Engineer: The target is an ATP synthase F1 complex delta/epsilon subunit N-terminal domain-containing protein from unclassified Candidatus Saccharibacteria: MRPTKTIGVKIYSPSKVYFDGQALTFSAVNDTGPFDILPRHKNFMSLLRPCNIRIRKPDNLEFVLPISRGVLHVKQDKVTVFLDI

The starting binder is an antibody Fv: VH: DVQLQESGPSLVKPSQTLSLTCSVTGDSVSGWEWSWIRKFPGNRLEYMGYVWNYDDIEYNPSLKSRISITRDTSKNQYYLDLNSVTTEDTATYYCANLIRDYWGQGTLVTVSA VL: DIVLTQSPATLSVTPGNSVSLSCRASQSIGVALHWYQQKSHESPRLLIKYADELASGIPSRFRGRGRGTRFRLSINSVETEDFGMYFCQQSGTSLRTFGGGTKLEIK

Predicted structure:
């Protein structure tokens, strides 16, 4: 059975890495509302509103990170979020 | 500048519904996660649940059949309804925004016959 | 849901001495662990967010550390104003949970 496609997710600030790992999905909220990032998502950059970032991991457990705001960048199955400190 | 204040009855009879209101000033109830937490006699805290935009709602599984958290953005309030209370629901109830560290002052609710 | 186990349940200390409080999570929560203080007749107050970040207005004698499943709160040179309850709280899952608390009391 082939492994499920994943995306790499890193969430960090200048002083700390809050999450760094593989995910099945990444979910957050921007000015247009809730959105999801899945494998093969097109390139995307966005400002995040206050929300729960939700990451479904390959073991199907969820990691949640409540944030006040951040900058999201998606490219080539990598999701990077820089948190405002 | 942000203030949260709980209001509601201080005494509720067993089997009734406990209903509390959190009034929020200085921030919008639609912009953030808003929680209910309670403190039992003996100083144990229990996270009861939260409400947020876009149906982002979560309840403590131990309360899931009895709890409802709702909000009214026009009044800038959010609410706790806890059905079928028993004396074990006697606690100090807090409304809070845990992310921003905003807490109400707490309201003691006693459940007794 | 995530169970947070705090130890000890009660810690007696003479002002001026240092203490360390433990919080253990039933599964990994990364750095999504926060520490609150609650004094008698007051609402809880955030001390440490995300395992080791000092909250605004909190004295530097408070220090947090840990990640994964094991976390500690240290109070260097305890002051009389520090007595009360201490709770850990996790946000690594959608259901937040609190630890059972540690009571810090005067010896």

Where do they meet?

Analyst: Mostly along the target's strands. VH covers target Pro50, Asn52 and Arg54, while VL meets Lys16, Tyr18 and Val64 through Pro66. Binder residues carry VH or VL labels, numbered sequentially along each chain; unlabelled residues are the target's. All structures and binding changes here are computed, not measured.

Engineer: Give me a call on VH p.Trp52Phe + VH p.Asp101Glu: keep, cut, or indifferent?

Analyst: Cut; predicted binding worsens sharply. VH Trp52 rests against Pro50, Cys51 and Asn52, while VH Asp101 has no steady contact. The swaps shrink a ring and lengthen an acid, but the candidate has no reliable pose to show which matters.

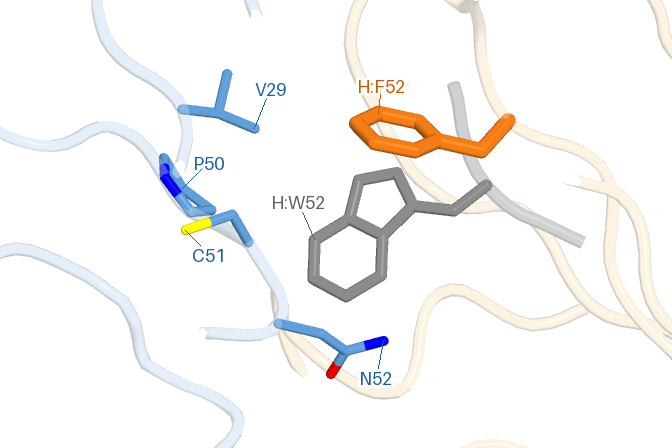
VH p.Trp52Phe near Pro50, Cys51 and Asn52, with the old side chain gray, the new one orange and target residues blue. Here and below, any dashes link polar atoms that lie close in one sampled model; a bond that most other predictions lack is treated as absent in the text.

Engineer: True or false: VL p.Gly92Ile binds less tightly than the baseline.

Analyst: True, far less tightly by prediction. VL Gly92 makes a backbone-to-backbone hydrogen bond with Val64, and with isoleucine no convincing pose emerges. A branched side chain may obstruct that close approach or disfavor a backbone shape that glycine allows.

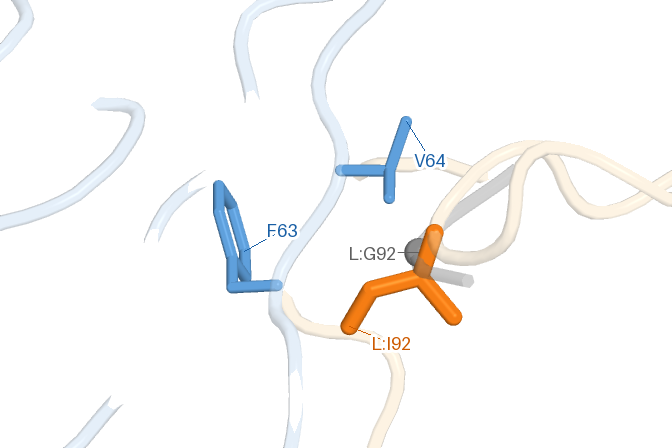
VL p.Gly92Ile beside target Phe63 and Val64.

Engineer: Predict the direction in which VL p.Glu53Lys + VL p.Thr93Phe shifts affinity.

Analyst: Downward; predicted affinity drops steeply. VL Glu53 forms a salt bridge with Lys16 and a hydrogen bond with Tyr18, while VL Thr93 only grazes Glu62 and Val64. The new contacts are uncertain. Lysine plausibly repels Lys16, though the bulky phenylalanine could contribute.

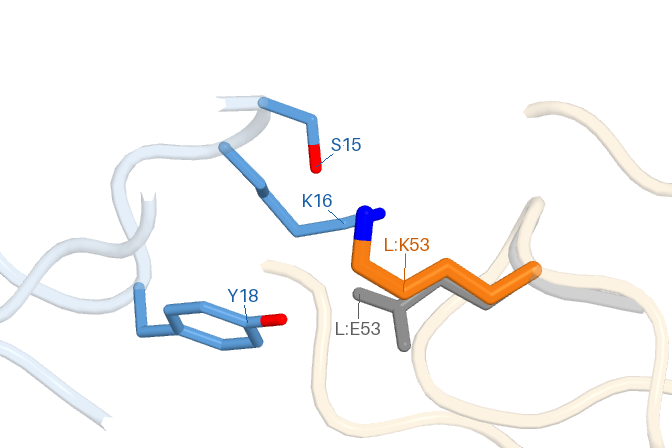
VL p.Glu53Lys, overlaid on the baseline pose, near target Lys16 and Tyr18.

Engineer: Would you expect VH p.Tyr50Arg + VL p.Gly92Asp + VL p.Thr93Ser to destabilise the complex?

Analyst: Yes, severe destabilisation is predicted, with no dependable pose. VH Tyr50 hydrogen-bonds to Asn52 and Arg54, so arginine there could bring like charges together. Aspartate may also disturb VL Gly92's backbone pairing, and the serine's effect cannot be separated.

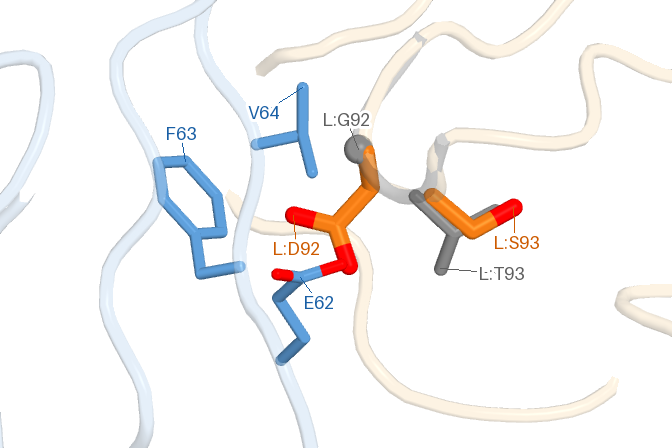
VL p.Gly92Asp + VL p.Thr93Ser, overlaid on the baseline pose, near target Glu62, Phe63 and Val64.

Engineer: Keep, cut, or indifferent on VL p.Tyr50His + VL p.Asp52Tyr + VL p.Gly92Leu?

Analyst: Cut; modelled binding is much worse. VL Tyr50 lies against Lys16, Tyr18 and Leu65, and VL Asp52 pairs with Lys16's charge. The candidate cannot be placed confidently, but a smaller ring, a missing acid and bulk near Val64 could each hurt.

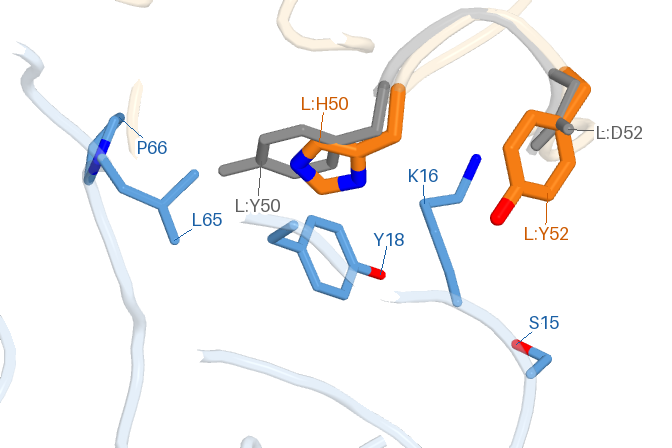
VL p.Tyr50His + VL p.Asp52Tyr, overlaid on the baseline pose, near target Lys16, Tyr18 and Leu65.

Engineer: True or false: VH p.Trp52Phe + VH p.Asp56Ser + VL p.Thr93Glu weakens binding.

Analyst: True, by a wide predicted margin, and the pose is unresolved. VH Asp56 hydrogen-bonds to Asn52 and makes a salt bridge with Arg54 that serine cannot form. The new glutamate might also repel Glu62. No swap is isolated here.

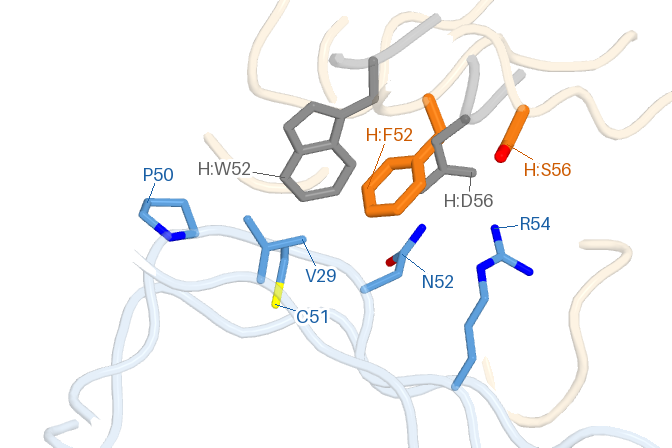
VH p.Trp52Phe + VH p.Asp56Ser near target Pro50, Asn52 and Arg54.

Engineer: Which way does VH p.Asn53Glu + VL p.Gly92Ile move affinity?

Analyst: Far downward in the prediction, without a trustworthy pose. VH Asn53 has no stable contact to lose. The isoleucine near Val64 is the likelier cause, since it produces a large drop alone.

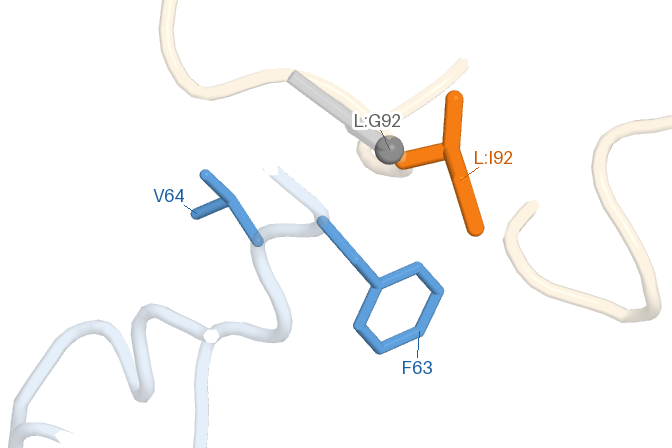
VL p.Gly92Ile with target Phe63 and Val64.

Engineer: Would VL p.Tyr50Arg + VL p.Gly92Asp + VL p.Ser94Asp destabilise the complex?

Analyst: Yes, the modelled complex is far less stable and its geometry uncertain. Arginine replaces aromatic packing with positive charge beside Lys16, and the glycine is again gone. VL Ser94 only brushes Arg54, Glu62 and Val64, so an acid there would face mixed charges.

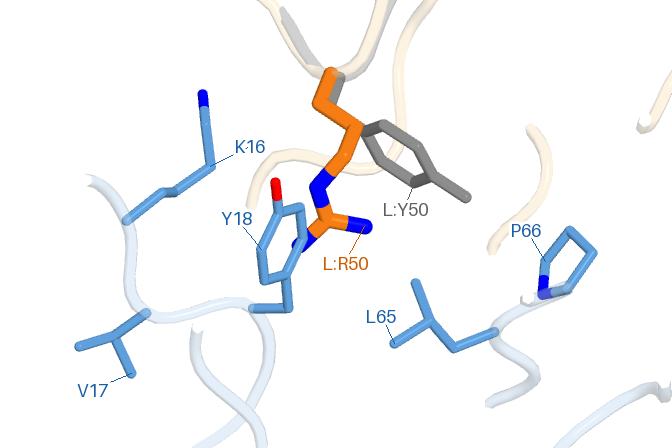
VL p.Tyr50Arg, overlaid on the baseline pose, near target Lys16, Tyr18 and Leu65.

Engineer: Your call on VL p.Tyr50Gln + VL p.Glu53Tyr?

Analyst: Cut; computed binding falls heavily, with no clear pose. Glutamine lacks the ring that meets Tyr18 and Leu65, and tyrosine cannot replace the salt bridge to Lys16. This patch seems to favor the original arrangement of ring and acid.

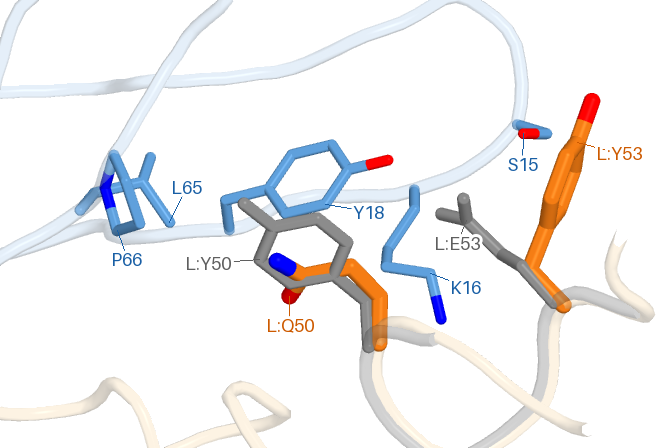
VL p.Tyr50Gln + VL p.Glu53Tyr, overlaid on the baseline pose, near target Lys16, Tyr18 and Leu65.

Engineer: True or false: VH p.Glu33Tyr binds less tightly than the baseline.

Analyst: True; predicted binding is far weaker, so the starting design remains the baseline. VH Glu33 only skims Asn52, which hardly explains the loss. A large ring may crowd the interface, but no reliable pose confirms that.

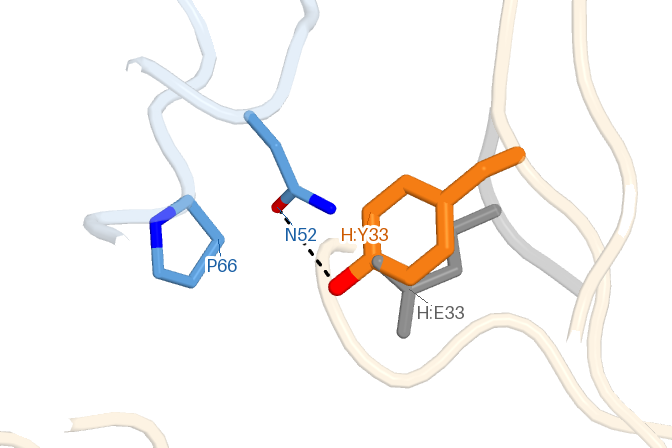
VH p.Glu33Tyr near target Asn52 and Pro66.

Engineer: Predict the direction for VH p.Trp52Phe + VH p.Glu58Phe + VH p.Ile99His.

Analyst: Upward; predicted affinity rises, and this becomes the baseline. VH Phe52 retains the packing against Pro50, Cys51 and Asn52, so the smaller ring can fit. Neither residue at VH 58 makes steady contact. Where VH Ile99 leans on Pro66, histidine meets Ile67 and hydrogen-bonds to Ser68.

Elsewhere, VL Thr93 settles against Glu62, and VL Ser94 gains hydrogen bonds with Arg54 and Glu62. VL Tyr50 loses its bond to Pro66's backbone, VL Ser91 its packing against Pro66, and VL Arg96 its bond to Asn52. The interface appears to shift, and no single swap earns the credit.

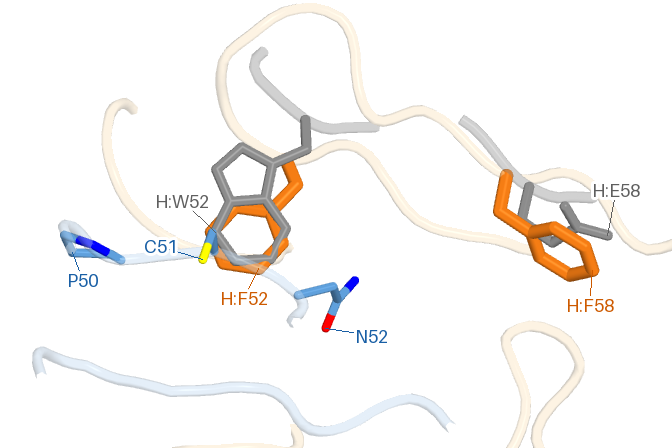
VH p.Trp52Phe + VH p.Glu58Phe with target Pro50, Cys51 and Asn52.

Engineer: Would you expect VH p.Asn53Glu to destabilise the complex?

Analyst: No, it is predicted to stabilise it, and it joins the baseline. Asparagine scarcely reaches Pro50, whereas the longer, negative glutamate forms a salt bridge with Arg49. That probably explains the gain, and fits the isoleucine being the problem in their earlier pairing.

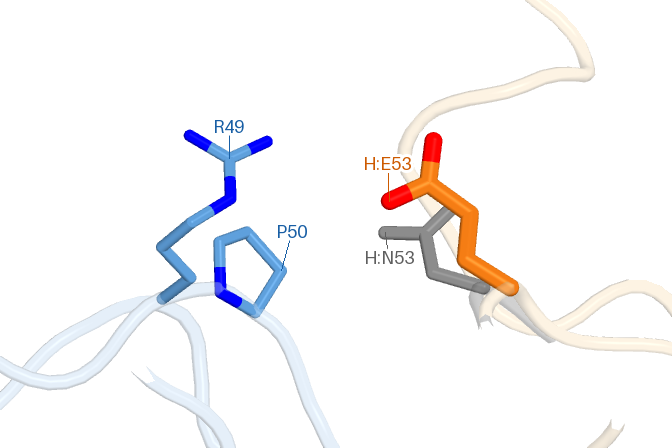
VH p.Asn53Glu beside target Arg49 and Pro50.

Engineer: Keep, cut, or indifferent on VL p.Gly30Leu + VL p.Glu53Asp?

Analyst: Keep; predicted binding improves, and both carry forward. VL Gly30 has no steady contact, but leucine nestles against Phe19 and Phe63, and VL Ala32 now meets Phe63 too. The shorter VL Asp53 keeps the Lys16 salt bridge while giving up packing there and the Tyr18 hydrogen bond. VH Trp32 also loses its packing against Pro50. Covering the greasy rings plausibly outweighs those losses, though neither swap is tested alone.

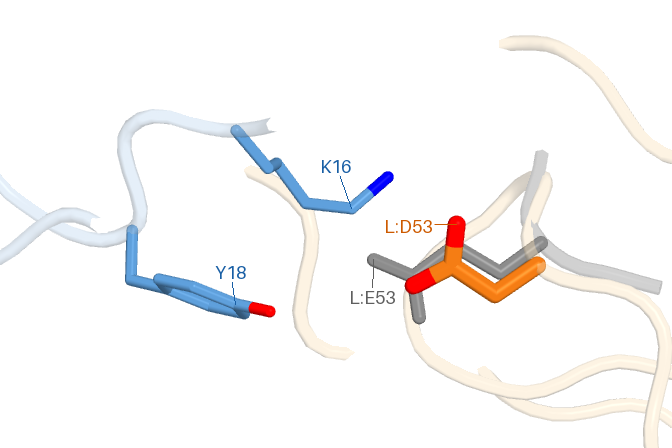
VL p.Glu53Asp beside target Lys16 and Tyr18.

Engineer: True or false: VH p.Arg100Lys + VL p.Ala32Leu + VL p.Thr93Ser binds less tightly than the baseline.

Analyst: True; computed binding is much weaker. Neither residue at VH 100 holds a target contact. VL Leu32 touches Phe63 as alanine does, but VL Leu30 loses that ring, suggesting crowding. Serine, lacking threonine's methyl group, only grazes Glu62, and VH Asp56 loses its hydrogen bond to Asn52.

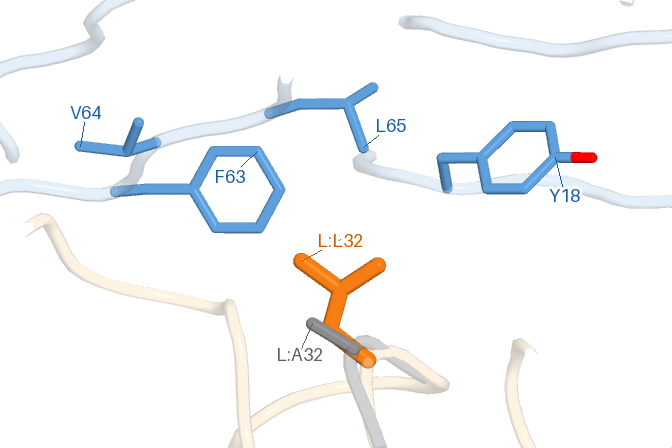
VL p.Ala32Leu near target Tyr18, Phe63 and Leu65.

Engineer: Which way does VL p.Ala32Leu + VL p.Thr93Ser shift affinity?

Analyst: Sharply downward by prediction, so the loss does not require the VH lysine. VL Leu32 reaches Leu65 as well as Phe63, yet VL Ser93 gives up the Glu62 packing and merely brushes Val64. The VH Asp56 bond to Asn52 disappears again. Extra bulk may displace the binder, or the missing methyl may matter; the two remain entangled.

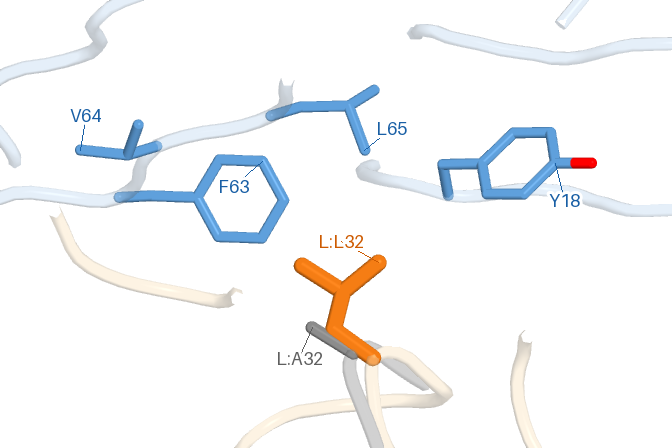
VL p.Ala32Leu with target Phe63, Val64 and Leu65.

Engineer: Which design comes out best overall?

Analyst: The one carrying VH p.Trp52Phe + VH p.Asn53Glu + VH p.Glu58Phe + VH p.Ile99His + VL p.Gly30Leu + VL p.Glu53Asp. Its interface is confidently modelled, and it is predicted to bind far better than the start: VH: DVQLQESGPSLVKPSQTLSLTCSVTGDSVSGWEWSWIRKFPGNRLEYMGYVFEYDDIFYNPSLKSRISITRDTSKNQYYLDLNSVTTEDTATYYCANLHRDYWGQGTLVTVSA VL: DIVLTQSPATLSVTPGNSVSLSCRASQSILVALHWYQQKSHESPRLLIKYADDLASGIPSRFRGRGRGTRFRLSINSVETEDFGMYFCQQSGTSLRTFGGGTKLEIK

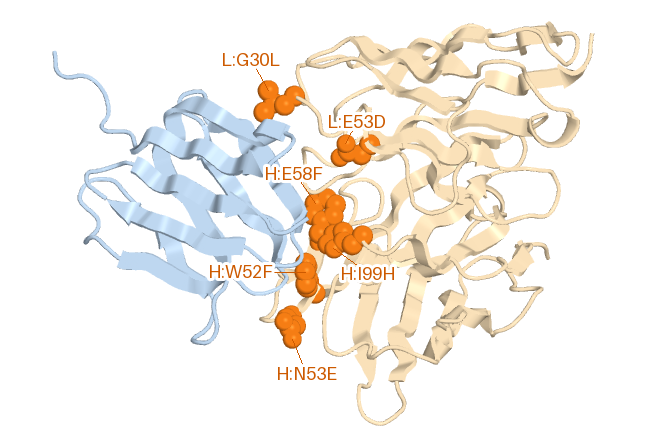
The final complex, with the target pale blue, the binder pale orange and side chains that differ from the start as orange spheres.

Engineer: What does this target want from a binder?

Analyst: The predictions favor acids facing its positive residues: VL Asp52 and VL Asp53 at Lys16, VH Glu53 at Arg49, and VH Asp56 at Arg54. They favor aromatic packing from VL Tyr50 at Tyr18 and Leu65, VH Phe52 at Pro50, and VH Tyr54 at Val29 and Pro34, with hydrophobic VL Leu30 over Phe19 and Phe63.

In the final model, polar VH Glu33, VH Tyr50 and, once more, VL Arg96 hydrogen-bond to Asn52, while VL Gly92 and VL Ser94 bond to the strand carrying Glu62 and Val64. VH Phe58 and VH His99 show no steady contact there, so their roles are uncertain.

The predictions argue most directly against bulk at VL 92 and tyrosine at VH 33. Combined swaps also caution against positive charge near Lys16 or Arg54, replacing VL Tyr50, and enlarging VL Ala32 while trimming VL Thr93.